Substitutions in a nanobody directed at a bacterial ATPase

The target was a bacterial ATPase, possibly a single domain of the full protein. Its site comprised a largely hydrophobic strand, the loop following it, and neighbouring helices bearing both charged and nonpolar side chains.

Target sequence: MNKRIIFFTAEDARYGFNLAGFEQHVCAGEELEPLLQQFVQKPEYGLFVIDERLVTESIDNRLRELERGLNLVFVIMPPPMKTEAKREDYAVRLLRKAIGYHMQLNI

Starting nanobody: QVQLVESGGGLVQPGGSLRLSCVDSRSITNIIFQNWYRQAPGKERELVAALDMDGDTDYADSVKGRFTISRDNAKNTVYLQMRDLKPEDTAVYYCNLRGIGVGDSLPWGQGTQVTVSS

Predicted starting complex, target first:
């Protein structure tokens, strides 16, 4: 179980991903699908965390197709709220839950 | 396709109250987000209340102290209690529940209209 986690966000660094050593790409919505194609084919990536602001209906359908067809998981994360600075990093809490789910799926 | 069902909207005077409901007909078990959003005409959809995977709540500054999000697990329903409503709260309100894995998330529903006018 050595699958890597990668983040795609609409805005820089609000989720604190690089401080934990996680890979993050900041992109616009139209950039998302080409970027995803570079990574979904790489067997070392198994968990993709995507900012919901990047997800149109067309992209949502595409993500569902990819998830069904490949051994990987997409997590759609809501945009951060202003008060997140007072809490444990929201992305870290999400990752703890997603890692547990990933292990249940034997990905 | 199964959708979330929002209800409880309506026309109300400033200072009034409404309670919105959102029923999860799929009974999603791996929920990580249970959120309320709103979209006013000509504006982007904005997140107004969040209930996270640990049961903690958070609110947009514009509604803090006036709105309360909660969940009744027995009924698979998420509520948004809105008090002291203002004209700027006029919008279509949507709930969204997301699980781990996009296949465990429901599409957006049609929302429920809230109109606050004097």
């Amino acid at each position: 179980m050595n699958k890597r986690i990668i983040f795609f966000t609409a805005e820089d660094a609000r989720y604190g991903f690089n401080l934990a050593g996680f890979e993050q790409h900041v992109c616009a919505g139209e950039e998302l699908e080409p970027l995803l194609q570079q990574f979904v084919q790489k067997p070392e990536y198994g968990l993709f965390v995507i900012d919901e602001r990047l997800v149109t209906e067309s992209i949502d359908n595409r993500l569902r197709e990819l998830e069904r067809g490949l051994n990987l998981v997409f997590v759609i994360m809501p945009p951060p709220m202003k008060t997140e600075a007072k809490r444990e990093d929201y992305a870290v809490r999400l990752l703890r839950k997603a890692i547990g789910y990933h292990m249940q799926l034997n990905i | 396709q199964v959708q979330l069902v929002e209800s409880g909207g309506g026309l109300v005077q400033p200072g009034g109250s409404l309670r919105l409901s959102c029923v999860d007909s799929r009974s999603i078990t791996n929920i990580i987000f249970q959120n309320w959003y709103r979209q006013a005409p000509g504006k982007e959809r904005e997140l107004v209340a969040a209930l996270d995977m640990d049961g903690d709540t958070d609110y947009a500054d514009s509604v803090k102290g006036r709105f309360t999000i909660s969940r009744d697990n027995a009924k698979n329903t998420v509520y948004l209690q809105m008090r002291d409503l203002k004209p700027e709260d006029t919008a279509v309100y949507y709930c969204n529940l997301r699980g781990i894995g996009v296949g465990d998330s429901l599409p957006w529903g049609q929302g429920t209209q809230v109109t606050v006018s004097s």

Nothing here was measured experimentally; structures and binding effects alike are computational predictions. Numbering is sequential along each chain and follows no antibody scheme.

At the start, the binder's CDR3 ran along the strand, with Gly101 and Val102 hydrogen-bonded backbone to backbone with target Phe74. Binder Phe33, in CDR1, rested on a nonpolar patch, while binder Arg98 and Asp52 formed salt bridges with target Glu52 and Arg93, respectively. Each variant was made from the running best and compared with it, and its substitutions were carried forward only if it improved on that design.

The first variant was Ile32Glu/Met53Trp. In CDR1, Ile32 had grazed target Val75 and Lys97, and in CDR2, Met53 had leaned on the same lysine. With both substitutions in place, predicted binding stayed level. Glu32 formed a salt bridge with target Lys97, and Trp53 covered target Arg93, Leu94 and Lys97. Binder Gly101 and Ser105 lost their backbone hydrogen bonds, however, which may have cancelled the gains.

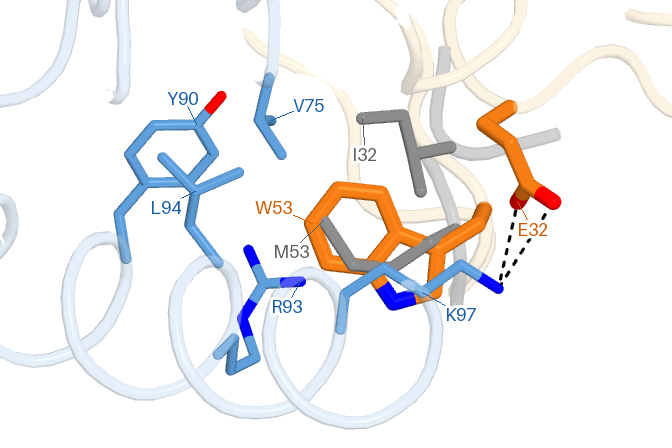
Ile32Glu and Met53Trp near target Val75, Arg93, Leu94 and Lys97, with old side chains gray, new ones orange and target residues blue. Throughout, dashed lines are the polar contacts of just the one model drawn; the text follows the consensus of the predictions, so the two can differ.

Phe33Pro/Val102Ile changed the ring lying against target Met77, Pro78 and Leu94, and the valine nestled among target Leu63, Arg64, Glu67 and Phe74. The predicted effect was a large impairment. The binder could no longer be placed reliably, leaving no contacts to interpret. Proline was the likelier culprit, since it removes an aromatic surface and constrains the backbone, though the two changes were not separated.

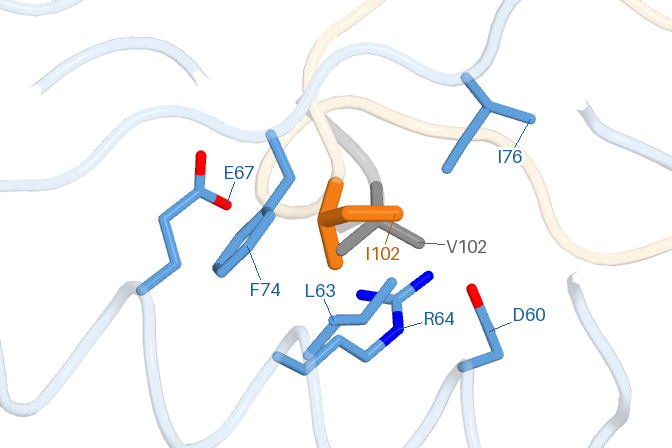
Val102Ile among target Leu63, Arg64, Glu67 and Phe74.

Asp56Ser/Leu106Arg altered CDR2 and CDR3 residues that had no lasting contact with the target. The modelled interaction was essentially unaffected. Ser56 just reached target Arg93, Arg106 found no partner, and binder Ser105 lost its bond to target Arg64. Both positions seemed peripheral in this pose.

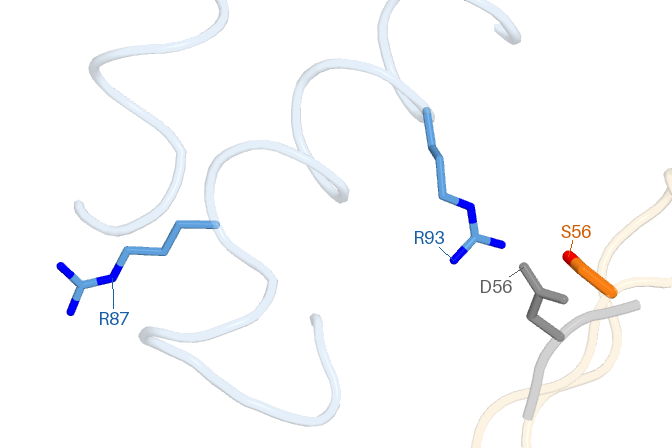
Asp56Ser near target Arg87 and Arg93.

In Asn30His/Ile32Asn, both in CDR1, only the isoleucine had touched the target, lightly, at Val75 and Lys97. According to the model, the pair probably lowered affinity. Neither new residue held a contact. A polar asparagine may have supported the loop less well than isoleucine, but the contacts hardly explained the drop.

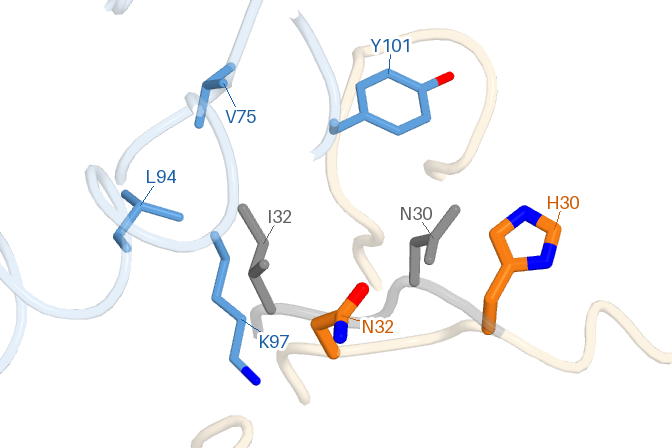
Asn30His and Ile32Asn with target Val75, Leu94, Lys97 and Tyr101.

Asn35Glu/Pro107Gln replaced a CDR1 asparagine that brushed target Pro78 and a CDR3 proline with no stable partner. With these in place, computed binding held steady. Glu35 hydrogen-bonded to target Tyr90, and Gln107 skimmed target Arg64. Nearby contacts shuffled, with binder Phe33 trading target Pro78 for Arg93 and binder Arg98 leaving target Ile76, which suggested an even exchange.

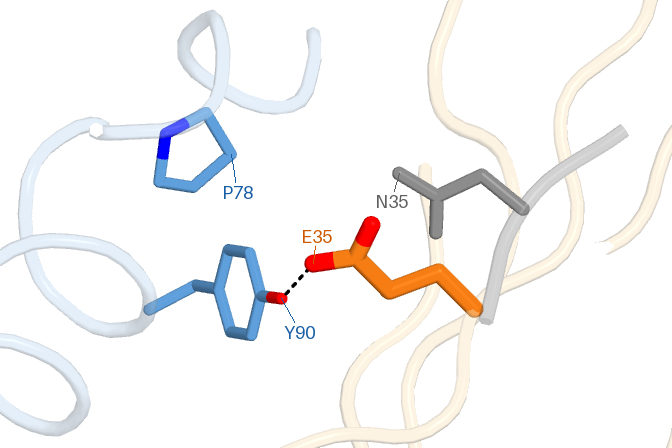
Asn35Glu beside target Pro78 and Tyr90.

Tyr59Ser/Gly101Val took a CDR2 tyrosine at the fringe of target Met81 and the glycine bonded to the backbone of target Phe74. The prediction was a probable impairment. Val101 pressed against target Glu67, Val73 and Tyr101, but its backbone bond was gone, as was the salt bridge from binder Asp52 to target Arg93. A branched side chain may have kept the loop from lying close to the strand.

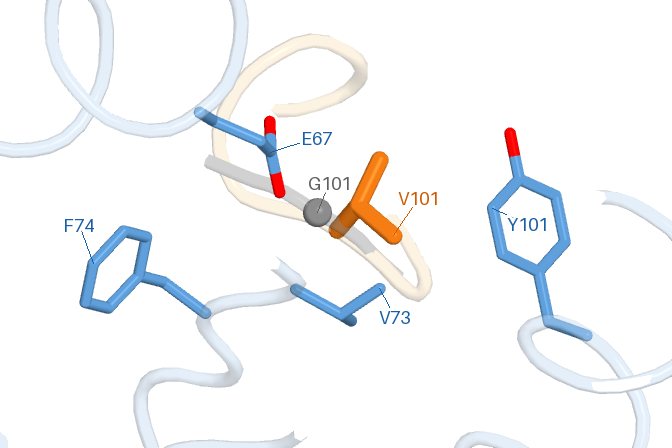
Gly101Val with target Glu67, Val73, Phe74 and Tyr101.

Asp58Glu/Val102Arg changed a CDR2 aspartate resting on target Met81 and the valine between the target's Leu63 helix and Phe74. The computed interaction was little changed. Glu58 and Arg102 made salt bridges with target Lys82 and Asp60, respectively. The arginine also sat near the like charge of target Arg64, and CDR3 lost backbone hydrogen bonds, plausibly offsetting the new ion pairs.

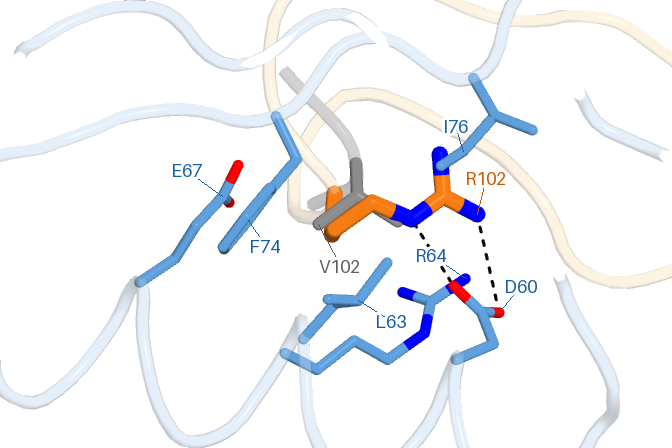
Val102Arg among target Asp60, Leu63, Arg64 and Phe74.

Arg98Ile/Ser105Leu replaced the CDR3 arginine that paired with target Glu52 and lay on Ile76, along with the serine whose backbone bonded to target Arg64. In the model, affinity probably fell sharply, and no dependable binding arrangement emerged. Losing the arginine's charge and reach was a plausible cause, although the leucine could have contributed.

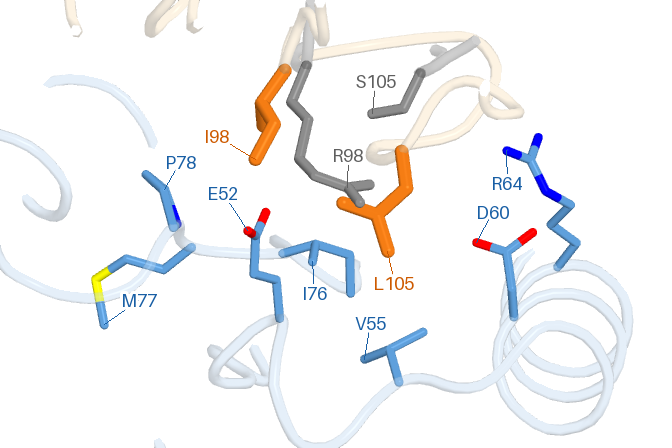
Arg98Ile and Ser105Leu laid onto the earlier design's pose, with target Glu52, Asp60, Arg64 and Ile76.

Phe33Pro/Ile100Val again altered the ring on target Met77, Pro78 and Leu94, this time with a CDR3 isoleucine that contacted target Tyr101. With this pair in place, predicted binding fell steeply. The complex was too uncertain to read. The same proline had now fared badly beside two different conservative changes, strengthening the case against it.

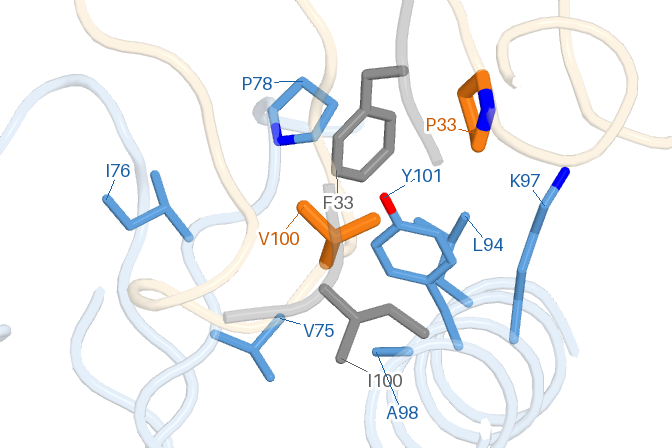
Phe33Pro and Ile100Val with target Pro78, Leu94, Lys97 and Tyr101.

Gln34Met/Gly99Ala involved CDR1 and CDR3 residues that made no persistent target contact. The model indicated a probable improvement, and this variant became the running best. Met34 remained out of contact and Ala99 only grazed target Val75, so the interface offered little explanation. Methionine may have filled the nanobody's interior better, or alanine may have stiffened CDR3.

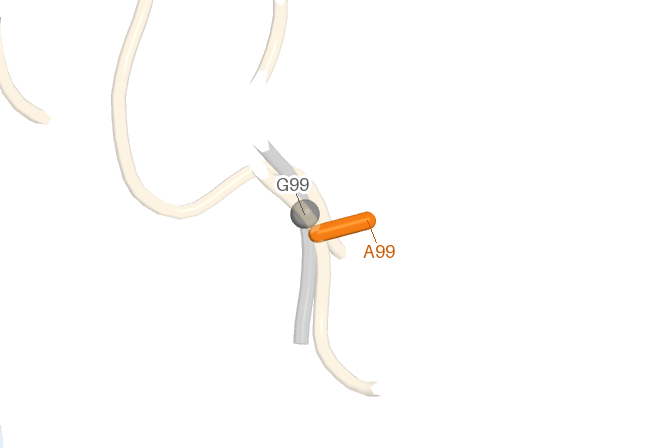
Gly99Ala, with no target residue close enough to be drawn.

Asn30His/Asp58Tyr combined the noncontacting CDR1 asparagine with the aspartate on target Met81. The predicted interaction neither gained nor suffered. His30 stayed unengaged, while Tyr58 lay against target Tyr90 and Arg93 instead of Met81. Binder Asp61 reached target Thr83 and binder Met53 left target Lys97, so contact seemed to have moved without any net benefit.

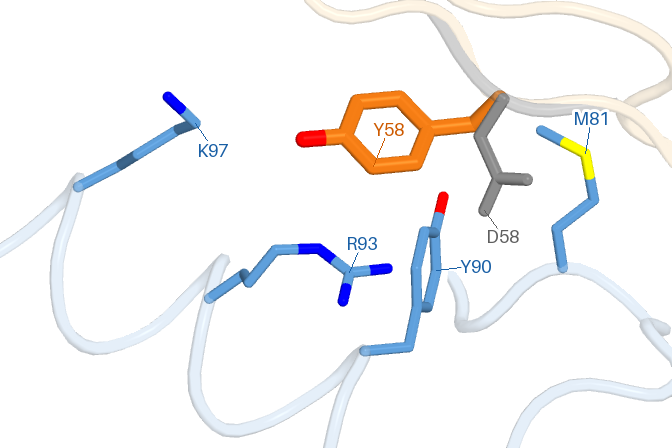
Asp58Tyr, with the old binder laid onto the new pose, near target Met81, Tyr90 and Arg93.

Gly101Phe/Val102Met changed both CDR3 residues that bonded to the backbone of target Phe74. By the model's estimate, this probably reduced affinity. Phe101 met target Glu67, Val73 and Leu105, and Met102 occupied roughly the valine's place, extending to target Asp60. Neither kept its backbone bond to the strand, and the added nonpolar contact apparently did not compensate.

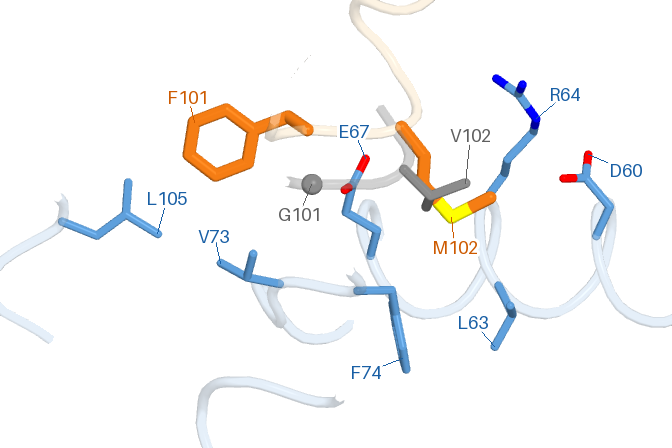
Gly101Phe and Val102Met with target Asp60, Glu67, Val73, Phe74 and Leu105.

Asp56Thr/Gly101Phe paired the strand-bonded glycine with Asp56, which in the running best now formed a salt bridge with target Arg93. With these substitutions, modelled binding declined. Thr56 touched target Lys86 instead, and Phe101 spread over target Glu67, Val73, Tyr101 and Leu105 without the bond to Phe74. Either lost polar interaction could have mattered.

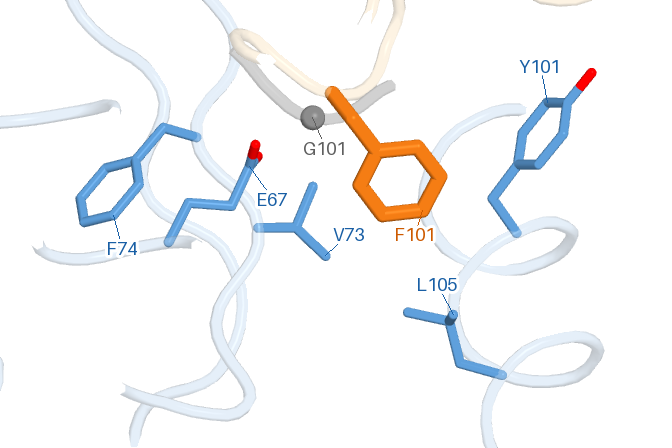
Gly101Phe with target Glu67, Val73, Phe74, Tyr101 and Leu105.

Gly101Phe/Ser105Thr changed that glycine together with the serine bonded to target Arg64. The computed result was a probable impairment. Thr105 preserved its backbone bond, whereas Phe101 again lost the one to target Phe74, and binder Asp52 and Asp56 parted from target Arg93. As the change common to three poorer variants, the phenylalanine was the likely cause.

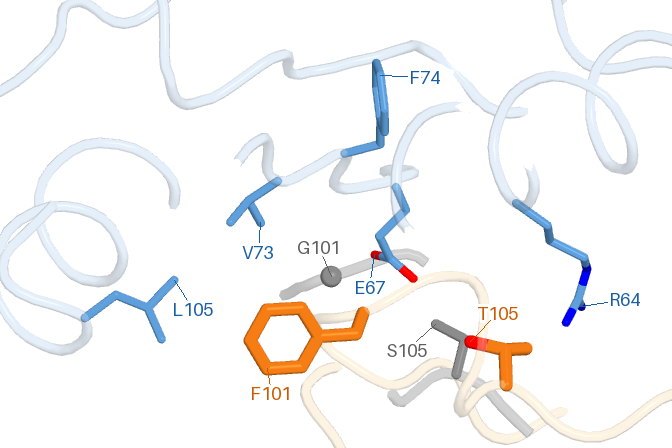
Gly101Phe and Ser105Thr near target Arg64, Glu67, Val73 and Phe74.

Met53Glu/Val102Ala replaced the methionine on target Lys97 and the valine among target Leu63, Arg64, Glu67 and Phe74. The predicted interaction benefited, and both substitutions joined the running best. Glu53 formed a salt bridge with target Lys97 and a hydrogen bond with target Tyr101, although binder Asp56 lost its ion pair. Ala102 retained the strand bond and most of the valine's packing. A better charge match, an easier fit for CDR3, or both could have accounted for the gain.

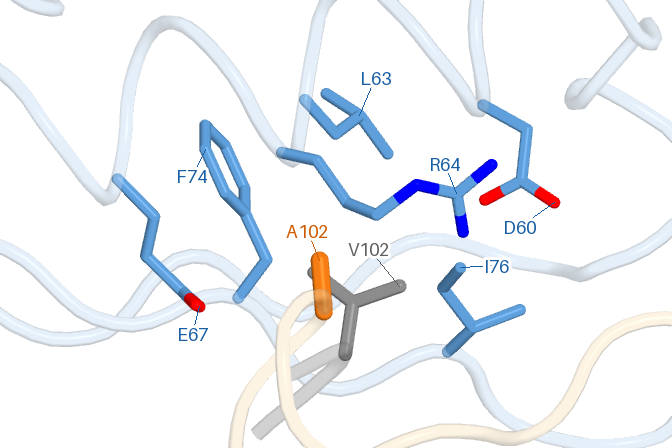
Val102Ala among target Leu63, Arg64, Glu67 and Phe74.

Arg98Leu/Gly101Ala altered the arginine, which at this stage simply lay against target Ile76, and the glycine bonded to target Phe74. Per the model, the pair probably cut affinity severely. No trustworthy complex was obtained. Both positions had figured in earlier losses, so this variant could not show whether a methyl group at 101 was harmful by itself.

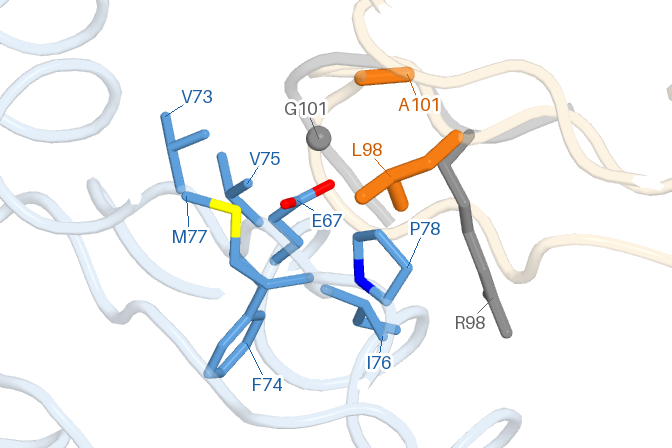
Arg98Leu and Gly101Ala laid onto the earlier design's pose, with target Val73, Phe74 and Ile76.

Asp56Tyr/Asp58Phe put aromatic rings in CDR2, where Asp56 now lacked a steady partner and Asp58 rested on target Met81. With the rings in place, expected binding fell. Tyr56 contacted target Arg93, Phe58 covered target Met81, Tyr90 and Arg93, and binder Asp61 gained hydrogen bonds to the target's backbone. These richer contacts did not explain the result, though removing negative charge near a basic stretch of the target might.

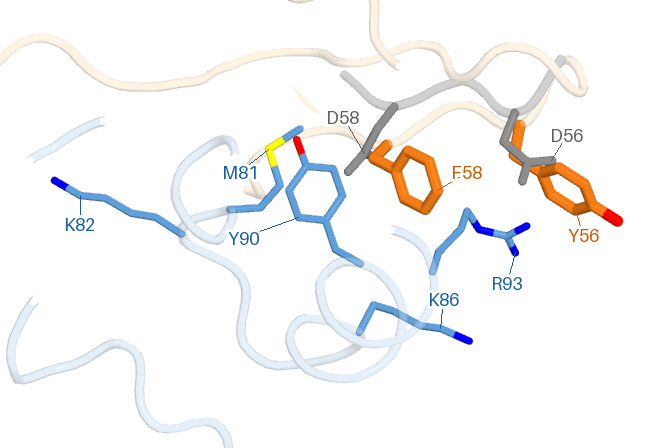
Asp56Tyr and Asp58Phe with target Met81, Lys82, Lys86, Tyr90 and Arg93.

Gly101Tyr/Gly103Ser replaced two CDR3 glycines, whose backbones bonded to target Phe74 and Glu67, respectively. The model pointed to a large impairment. Ser103 added a hydrogen bond to target Glu67, but the new tyrosine lay on target Val73 and Leu105 without the strand bond, and binder Ala102 came away from target Leu63 and Arg64. The ring probably levered the loop out of its seat.

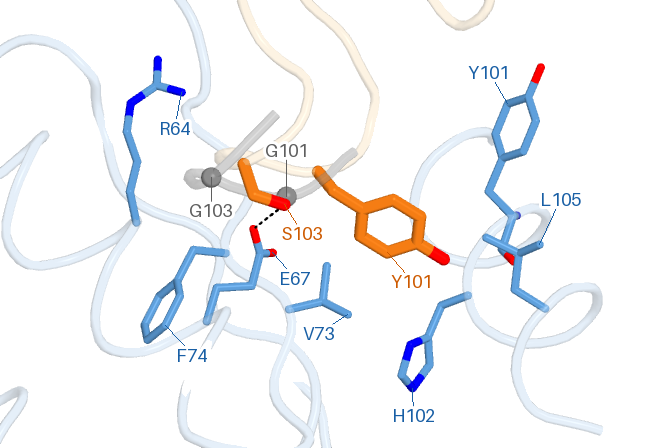
Gly101Tyr and Gly103Ser with target Arg64, Glu67, Val73, Phe74 and Leu105.

Asn96Ser/Gly103Asn changed a CDR3 asparagine that scarcely reached target Glu52 and the glycine bonded to target Glu67. The modelled interaction benefited, making this the running best. Ser96 hydrogen-bonded to target Glu52. Asn103 kept the backbone bond and added hydrogen bonds to target Glu67, Arg68 and the backbone of Arg64. Binder Trp108 gained a bond to the backbone of target Val55, while binder Glu53 lost its salt bridge. Neutral polar groups probably suited these charged helices, though neither substitution could be credited alone.

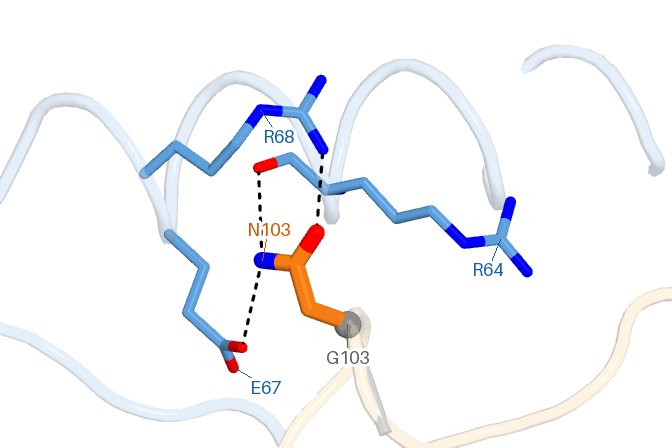
Gly103Asn beside target Arg64, Glu67 and Arg68.

That variant was the best overall, carrying Gln34Met/Met53Glu/Asn96Ser/Gly99Ala/Val102Ala/Gly103Asn. It was predicted to bind far better than the starting nanobody, and its interface was modelled with confidence.

Final nanobody: QVQLVESGGGLVQPGGSLRLSCVDSRSITNIIFMNWYRQAPGKERELVAALDEDGDTDYADSVKGRFTISRDNAKNTVYLQMRDLKPEDTAVYYCSLRAIGANDSLPWGQGTQVTVSS

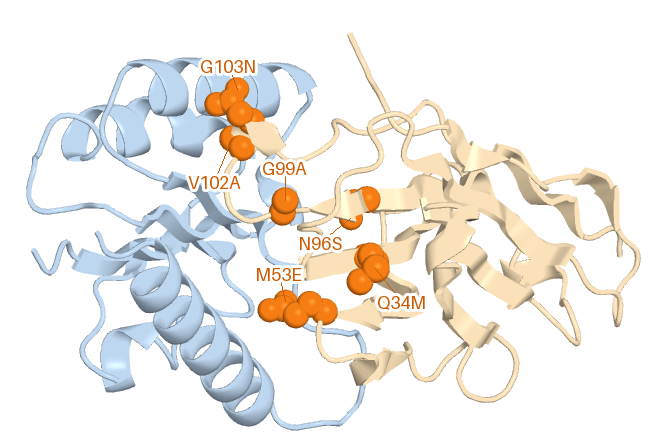
The whole final complex, with the target pale blue, the binder pale orange and side chains that differ from the start as orange spheres.

Taken together, the predictions favored a binder whose CDR3 lay close along the target's strand. That meant glycine at binder position 101, bonded to target Phe74, with a nonpolar Ile100 against target Tyr101 and Leu105. They also favored keeping an aromatic Phe33 over target Met77 and Pro78, and a long, basic Arg98, which in the final complex paired with target Glu52 and Asp60. The binder's framework residues Tyr37 and Leu47 contacted the target's loop at Pro79 and Met81 but were never varied.

Around that core, the favored binder had alanine at 102, polar side chains at 96 and 103 to hydrogen-bond with the charged helices, and an acidic CDR2 facing target Lys97 and Tyr101. Its Met34 and Ala99 perhaps gave internal support. Because the gains came in pairs, these individual preferences remained inferences. The predictions argued against proline at binder position 33, aliphatic replacements for Arg98 and any side chain at 101, and more tentatively against Asn30His/Ile32Asn and paired aromatics at 56 and 58. Larger side chains often added contacts without improving predicted binding, especially when CDR3 lost backbone hydrogen bonds in the exchange.